The site on this target, an HTH arsR-type domain-containing protein, posed a mixed chemical problem. Its helices placed acidic and basic side chains right beside nonpolar ones, while the neighbouring strands and loops offered aromatic rings and a proline. An antibody Fv had to cover the greasy surfaces without leaving buried charges unpartnered.

Target sequence: MENDERLDAVFFALSDKRRRLLLAELAAGPRSVSELATITGMKLSATSKHIALLEAGSLLFKTRHKREVYCHLNFDVWQEVTSYIAMHAKFWSGRIDELEAHLKDTGAR

Starting Fv: VH: QVQLVQSGGEVKKPGASVKVSCKASGYTFTKYNLSWVRQAPGQGLEWMGWIYPARGITNYEQKFQGRVTMTTDTSTGTAYMELRSLTSDDTAVYYCARVSYIESSIGRYRYSDVWGQGTTVTVSS VL: DIQLTQSPDSLAVSLGERATINCKSSQSLQGFLSDYDRLAWYQQKPGQPPKLLIYWASNRASGVPDRFSGSGSGTDFTLTISSLQAEDVAVYYCQQVHQGTWTFGGGTKVDIK

Backbone model:
Amino acid sequence: MENDERLDAVFFALSDKRRRLLLAELAAGPRSVSELATITGMKLSATSKHIALLEAGSLLFKTRHKREVYCHLNFDVWQEVTSYIAMHAKFWSGRIDELEAHLKDTGAR
Amino acid sequence: QVQLVQSGGEVKKPGASVKVSCKASGYTFTKYNLSWVRQAPGQGLEWMGWIYPARGITNYEQKFQGRVTMTTDTSTGTAYMELRSLTSDDTAVYYCARVSYIESSIGRYRYSDVWGQGTTVTVSS
Amino acid sequence: DIQLTQSPDSLAVSLGERATINCKSSQSLQGFLSDYDRLAWYQQKPGQPPKLLIYWASNRASGVPDRFSGSGSGTDFTLTISSLQAEDVAVYYCQQVHQGTWTFGGGTKVDIK
């Protein structure tokens, strides 16, 4: 299923602390690749490789501005990822609550 | 009161440039992107691009890349859109619009919530 | 590059009758991980800027009357006005955003027959 492949790409992109730092910086506004390299203390080539992995997970998109490439957080995808995680948290909490209610209703009698 | 007040209409010759201003008030200017949308007479809406005022970073529609420059003056809360090398096809009403979002239980949906009154640009020989 | 094609270009509908407007996208507008389609409908009355009617294909914006409804998914979407009122005379646009790029449909003019 394409959703499983997209989800895998997202979680792979998120599995590295440097990529999570890049996303945190982009949450505060768009940044050029060179700015992200400076902020994170990484070489430009390493920064570009991490950005490519984030782009493969659809977590950012790029624009050109004054001959530089700017990275933008893809808020639409990001909010879908967070909703996916939250939905699964609620799912498990709901099942635990239902079991708890069932056990109380039968009373361990 | 969130308001976007645009500069007055202009008449231009082909080959000239036009610069439309959009004065924002009633909100924190740097927190919202500003979109520019035009509408030729009897035609539909055409998105031109947006600007992120905090950094002056722009995203232009491909059709306008190279002809349009969007800027801001954050000290006055004013956005500008300059369109160069005008032709008669550029005759339109030009709008600035604030990009905001609807908050709902399933997430945020971005849309243009406040529009300027529009600026008519007429390009004729 | 996502293109939105509206049909018809114009229609005339008797007061109280149903108006149906179609929008077709060149690519699926389905969410990345969800079933929520990223398609909006705007209404533009003469001399006024556009006003949002529908978001996520079927959700009415605040203050929009119940007679407006959106439906469809993927690439095919519909705006329906179940009982046309005089104040509904306007041009209607579908609209989407993909990776920061905004696209409007060509518009559909609705008049009273």

All structures and binding effects described here were computed, not measured. Numbering is sequential along each chain. Antibody residues are labelled VH or VL, and unlabelled residues belong to the target.

## Design 1: VH Arg55→Tyr + VL Arg38→Pro

VH Arg55 formed a salt bridge with Glu35 and hydrogen-bonded to the Pro30 backbone, while VL Arg38 paired with Asp76 and Glu80. Replacing both was predicted to weaken binding greatly, so the starting Fv remained the working design. No reliable complex emerged. Lost charge pairing or a proline-distorted loop could have been responsible.

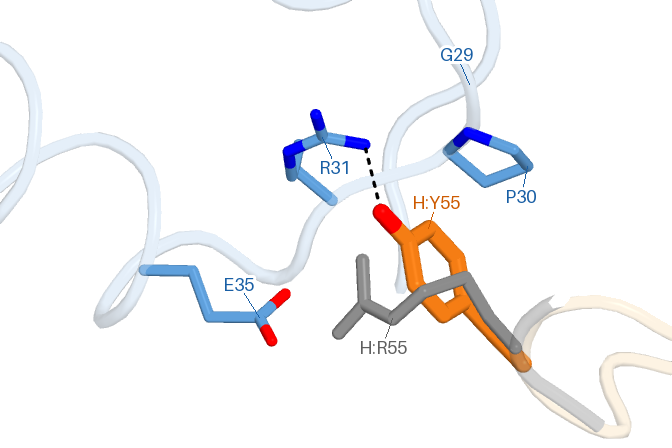
VH Arg55→Tyr near Pro30, Arg31 and Glu35, with the old side chain gray, the new one orange and target residues blue. These views use one predicted model apiece and draw its polar contacts as dashes; the text follows the consensus of the predictions, so the two can differ.

## Design 2: VL Leu33→Ile

In CDR-L1, VL Leu33 lay against Leu7, Glu80 and Val81, and its backbone hydrogen-bonded to Glu80. Isoleucine came out ahead in the prediction and was carried forward. It kept those contacts and added Arg6, while VL Phe32 reached Gly57. Branching closer to the backbone probably fitted this helical surface better.

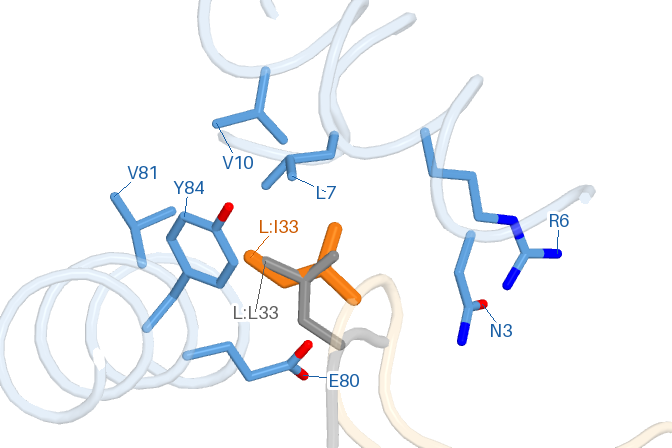
VL Leu33→Ile among Arg6, Leu7, Glu80 and Val81.

## Design 3: VL Gly31→Arg

VL Gly31, in the same loop, only grazed Arg6 and Glu80. The mutant was predicted to bind far more weakly and was dropped. It could not be placed confidently on the target. Arginine may have crowded the loop, repelled Arg6 or disfavoured a backbone shape that glycine allowed.

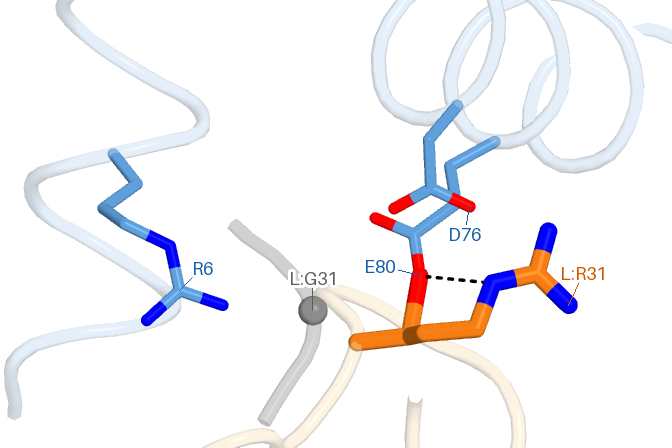
VL Gly31→Arg with Arg6, Asp76 and Glu80.

## Design 4: VH Arg110→Tyr

VH Arg110 in CDR-H3 made a salt bridge with Asp76. Tyrosine came out behind the working design in the prediction. It found no lasting contact, and the bridge between VL Arg38 and Asp76 also vanished, suggesting that the mutation disturbed the polar network around this carboxylate.

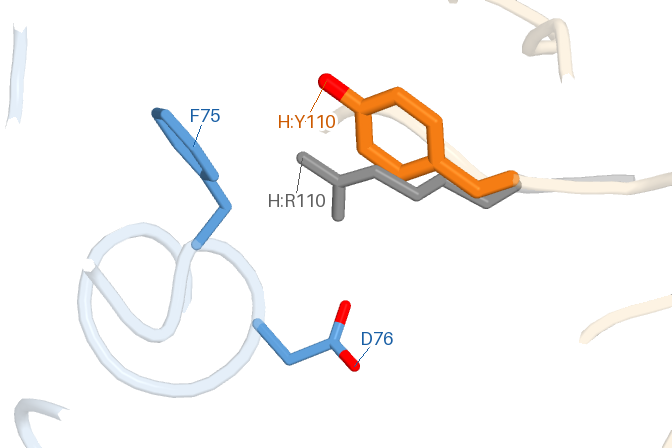
VH Arg110→Tyr near Phe75 and Asp76.

## Design 5: VH Gly107→Asp + VL Gly31→Ser

Both glycines made only glancing contact, VH Gly107 with Gln79 and VL Gly31 with Arg6 and Glu80. Together the mutations were predicted to weaken binding sharply, and neither was kept. With no dependable bound structure, the cause stayed uncertain. Possibilities included reduced loop flexibility and an added negative charge near an acidic helix.

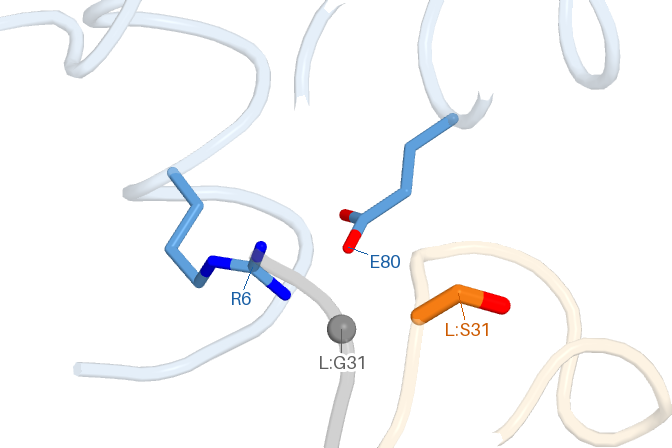
VL Gly31→Ser beside Arg6 and Glu80.

## Design 6: VH Tyr52→Arg

The ring of VH Tyr52 in CDR-H2 rested against Pro30. Arginine fell far behind in the prediction, so tyrosine stayed. The new side chain still met Pro30, and VL Ser34 gained a hydrogen bond to Glu80, but VH Arg110 lost its bridge to Asp76. These shifts did not clearly explain so large a drop. Proline often favours aromatic partners, and nearby Arg31 may have repelled the added charge.

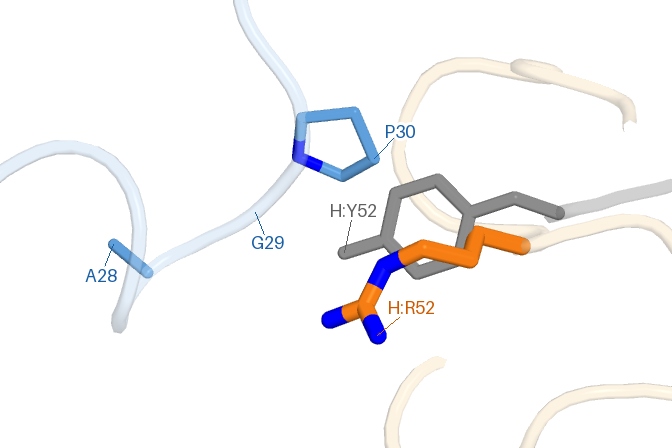
VH Tyr52→Arg beside Ala28, Gly29 and Pro30.

## Design 7: VH Tyr52→Asn + VH Arg110→Leu + VL Gly31→Lys

VH Tyr52 covered Pro30, VH Arg110 paired with Asp76, and VL Gly31 brushed Arg6 and Glu80. The triple mutant was predicted to bind much more weakly and was discarded. It gave no trustworthy binding geometry, and the effects of losing a ring, a salt bridge and a glycine could not be separated.

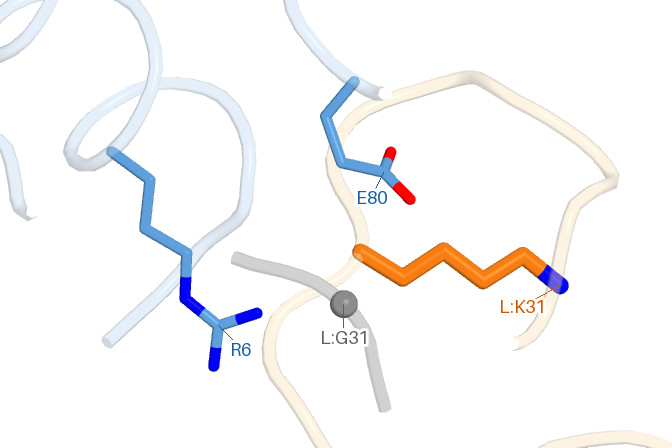
VL Gly31→Lys near Arg6 and Glu80.

## Design 8: VH Thr58→Ala + VL Gln99→Asn

VH Thr58 in CDR-H2 lay against His65 and hydrogen-bonded to it, while VL Gln99 in CDR-L3 touched Phe61. This pair was predicted to strengthen binding and entered the working design. VL Asn99 kept Phe61 and added a hydrogen bond to Asn74, and VH Arg108 met Phe75. VH Ala58 merely skimmed Thr63, Arg64 and His65. The shorter amide's new bond may have outweighed the loss at His65, although neither mutation was tested alone.

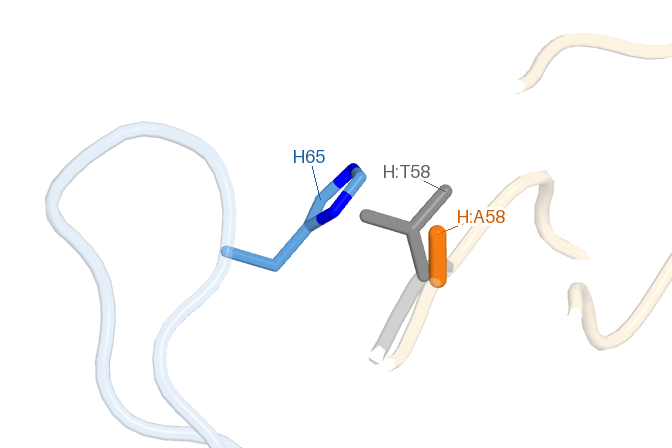
VH Thr58→Ala next to His65.

## Design 9: VL Arg38→Lys

At this stage VL Arg38 lay against Asp76 and formed a salt bridge with it. Lysine left predicted binding essentially unchanged, and arginine was retained. The lysine touched Asp76 without bridging to it, and VH Arg110 gained contact with Phe75. This particular salt bridge therefore seemed dispensable.

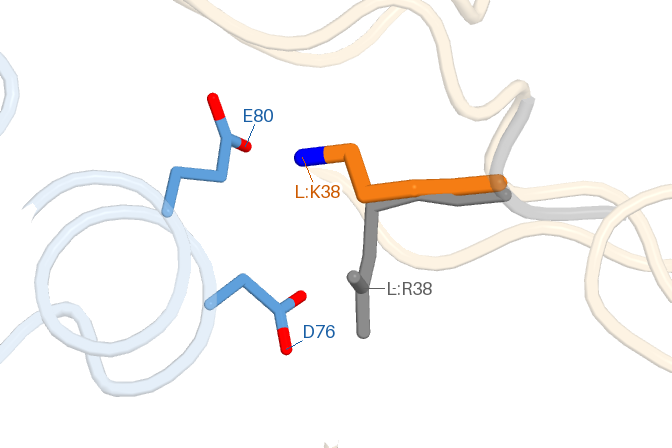
VL Arg38→Lys with Asp76 and Glu80.

## Design 10: VL Phe32→Leu + VL Arg38→Phe + VL Gly100→Ser

VL Phe32 nestled among Arg6, Val10, Gly57, Ser58 and Val77, with backbone hydrogen bonds to Arg6 and Glu80. VL Arg38 paired with Asp76, and VL Gly100 scarcely reached Phe61. The prediction put this combination far behind the working design.

VL Leu32 retained only its contacts with Arg6 and Val77 and its bond to Glu80. VL Phe38 lay against Asp76 and Glu80, and VL Ser100 met Phe61, while VL Asn99 lost Phe61 and VL Ile33 lost Arg6. An underfilled pocket around the leucine was a plausible cause, though the other mutations may have contributed.

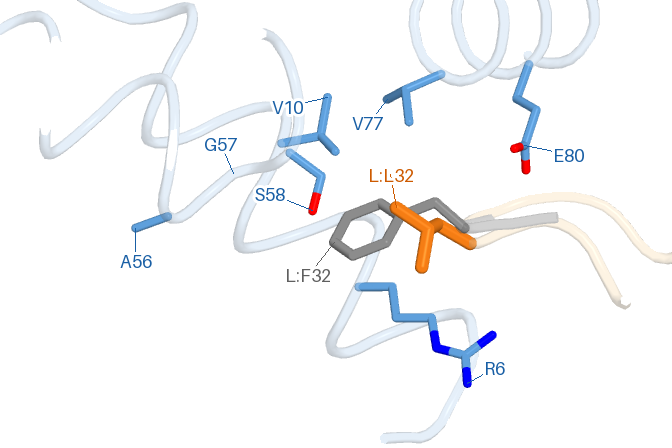
VL Phe32→Leu among Arg6, Val10, Gly57, Ser58 and Val77.

## Design 11: VH Ser104→Asn + VL Arg38→Tyr + VL Val97→His

Neither VH Ser104 in CDR-H3 nor VL Val97 in CDR-L3 touched the target consistently, whereas VL Arg38 bridged to Asp76. The mutant was predicted to bind more tightly and became the working design. VL Tyr38 lay against Asp76 and Glu80 and hydrogen-bonded to the latter, while VL His97 hydrogen-bonded to Asp76. VH Asn104 remained unengaged. Giving each carboxylate a hydrogen-bonding ring probably helped, but no single mutation could be credited.

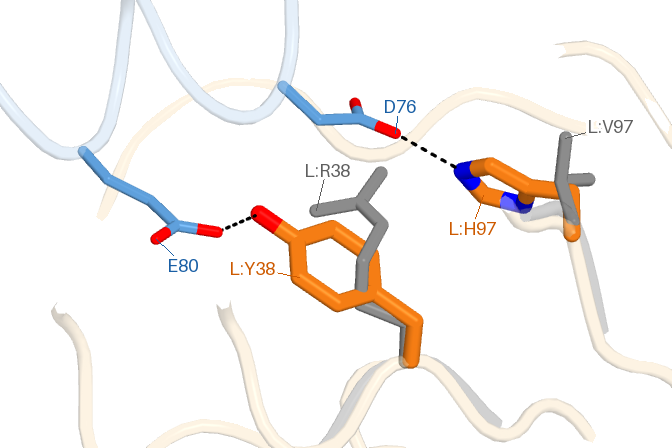
VL Arg38→Tyr + VL Val97→His with Asp76 and Glu80.

## Design 12: VH Arg55→Phe

VH Arg55 bonded to Glu35 and the Pro30 backbone, but also sat near the like charge of Arg31. Phenylalanine was predicted to weaken binding and was not adopted. Its ring spread over Ala28, Gly29, Pro30 and Arg31, and VH Ile57 reached His65. Broader contact and relief from repulsion apparently did not repay the lost polar bonds.

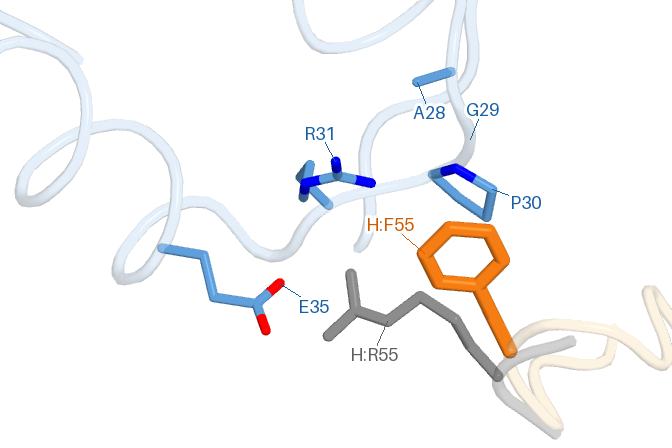
VH Arg55→Phe with Ala28, Gly29, Pro30, Arg31 and Glu35.

## Design 13: VH Arg110→Gly + VL Gly31→Ser + VL Gly100→Ala

VH Arg110 now leaned on Phe75. VL Gly31 lightly touched Arg6 and Glu80, and VL Gly100 grazed Phe61. Predicted binding was far weaker, and the working design stood.

VH Gly110 made no stable contact, and VL Ser31 gained none. VL Ala100 and VH Tyr109 met Phe61, the tyrosine also bonding to the Leu73 backbone. However, VL Asn99 lost Phe61 and Asn74, and VH Arg108 lost its backbone bond to Gln79. As in Design 10, a side chain at VL position 100 may have displaced its neighbour.

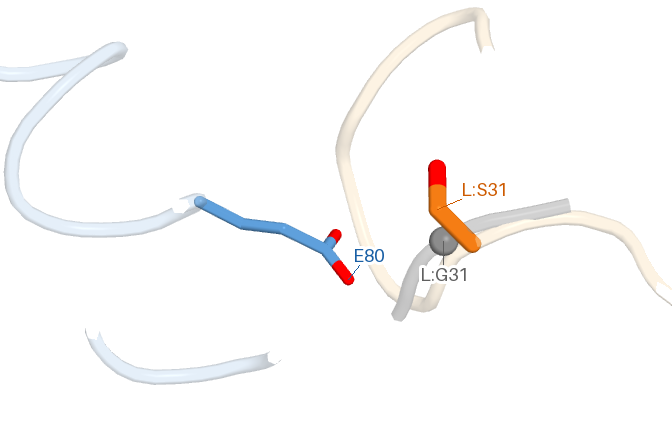
VL Gly31→Ser near Glu80.

## Design 14: VH Tyr52→Phe + VH Ala58→Thr + VL Tyr38→Arg

VH Tyr52 covered Gly29 and Pro30 and hydrogen-bonded to the Ala28 backbone. VH Ala58 hardly touched Thr63 and His65, while VL Tyr38 engaged Asp76 and Glu80. This set, which included two reversions, came out behind in the prediction and was set aside. VH Thr58 regained its bonds to His65, VH Ile57 also met His65, and VL Arg38 bridged to both acids. VH Phe52 kept the ring contacts but lost the Ala28 bond. Removing either tyrosine could have accounted for the decline.

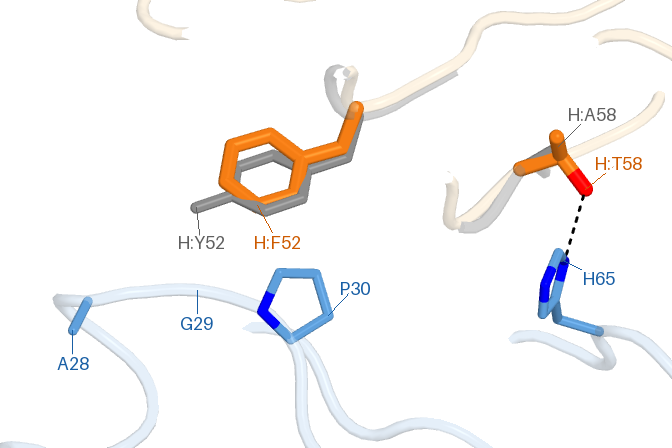
VH Tyr52→Phe + VH Ala58→Thr with Ala28, Gly29, Pro30 and His65.

## What the predictions favoured

Design 11 was the best overall and was predicted to bind far more tightly than the starting Fv, with a confidently modelled interface. It carried VH Thr58→Ala + VH Ser104→Asn + VL Leu33→Ile + VL Arg38→Tyr + VL Val97→His + VL Gln99→Asn.

Final Fv: VH: QVQLVQSGGEVKKPGASVKVSCKASGYTFTKYNLSWVRQAPGQGLEWMGWIYPARGIANYEQKFQGRVTMTTDTSTGTAYMELRSLTSDDTAVYYCARVSYIENSIGRYRYSDVWGQGTTVTVSS VL: DIQLTQSPDSLAVSLGERATINCKSSQSLQGFISDYDYLAWYQQKPGQPPKLLIYWASNRASGVPDRFSGSGSGTDFTLTISSLQAEDVAVYYCQQHHNGTWTFGGGTKVDIK

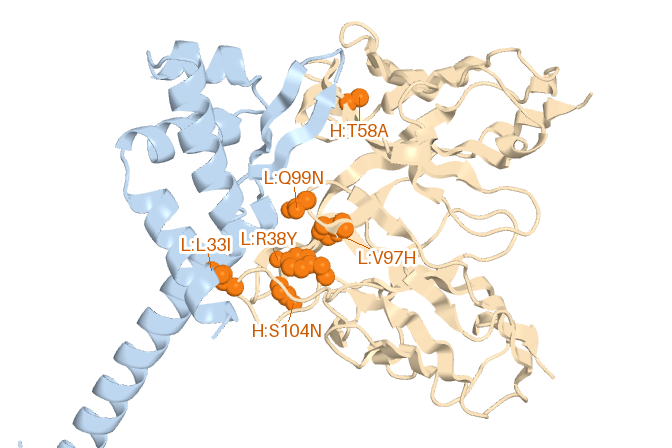
The whole final complex, with the target pale blue, the antibody pale orange and side chains that differ from the start as orange spheres.

On the helical face, the predictions favoured an aromatic ring at VL Phe32 and a branched hydrophobe at VL Ile33, the only gain traced to a single mutation. Around Asp76 and Glu80, the preferred combination used the hydrogen-bond donors VL Tyr38 and VL His97, while the short amide of VL Asn99 served Phe61 and Asn74. Around Pro30, the predictions favoured the ring of VH Tyr52 and the positive charge of VH Arg55, paired with Glu35. VH Arg110 was best left in place near Phe75 and Asp76.

The predictions argued against a positive charge at VH position 52 and against the aromatic replacements tried at VH positions 55 and 110. They also favoured keeping VL Gly31 and, less certainly, VL Gly100 and VH Gly107, which changed only alongside other residues. Although these glycines made little contact, every design that gave one a side chain was predicted to bind far more weakly.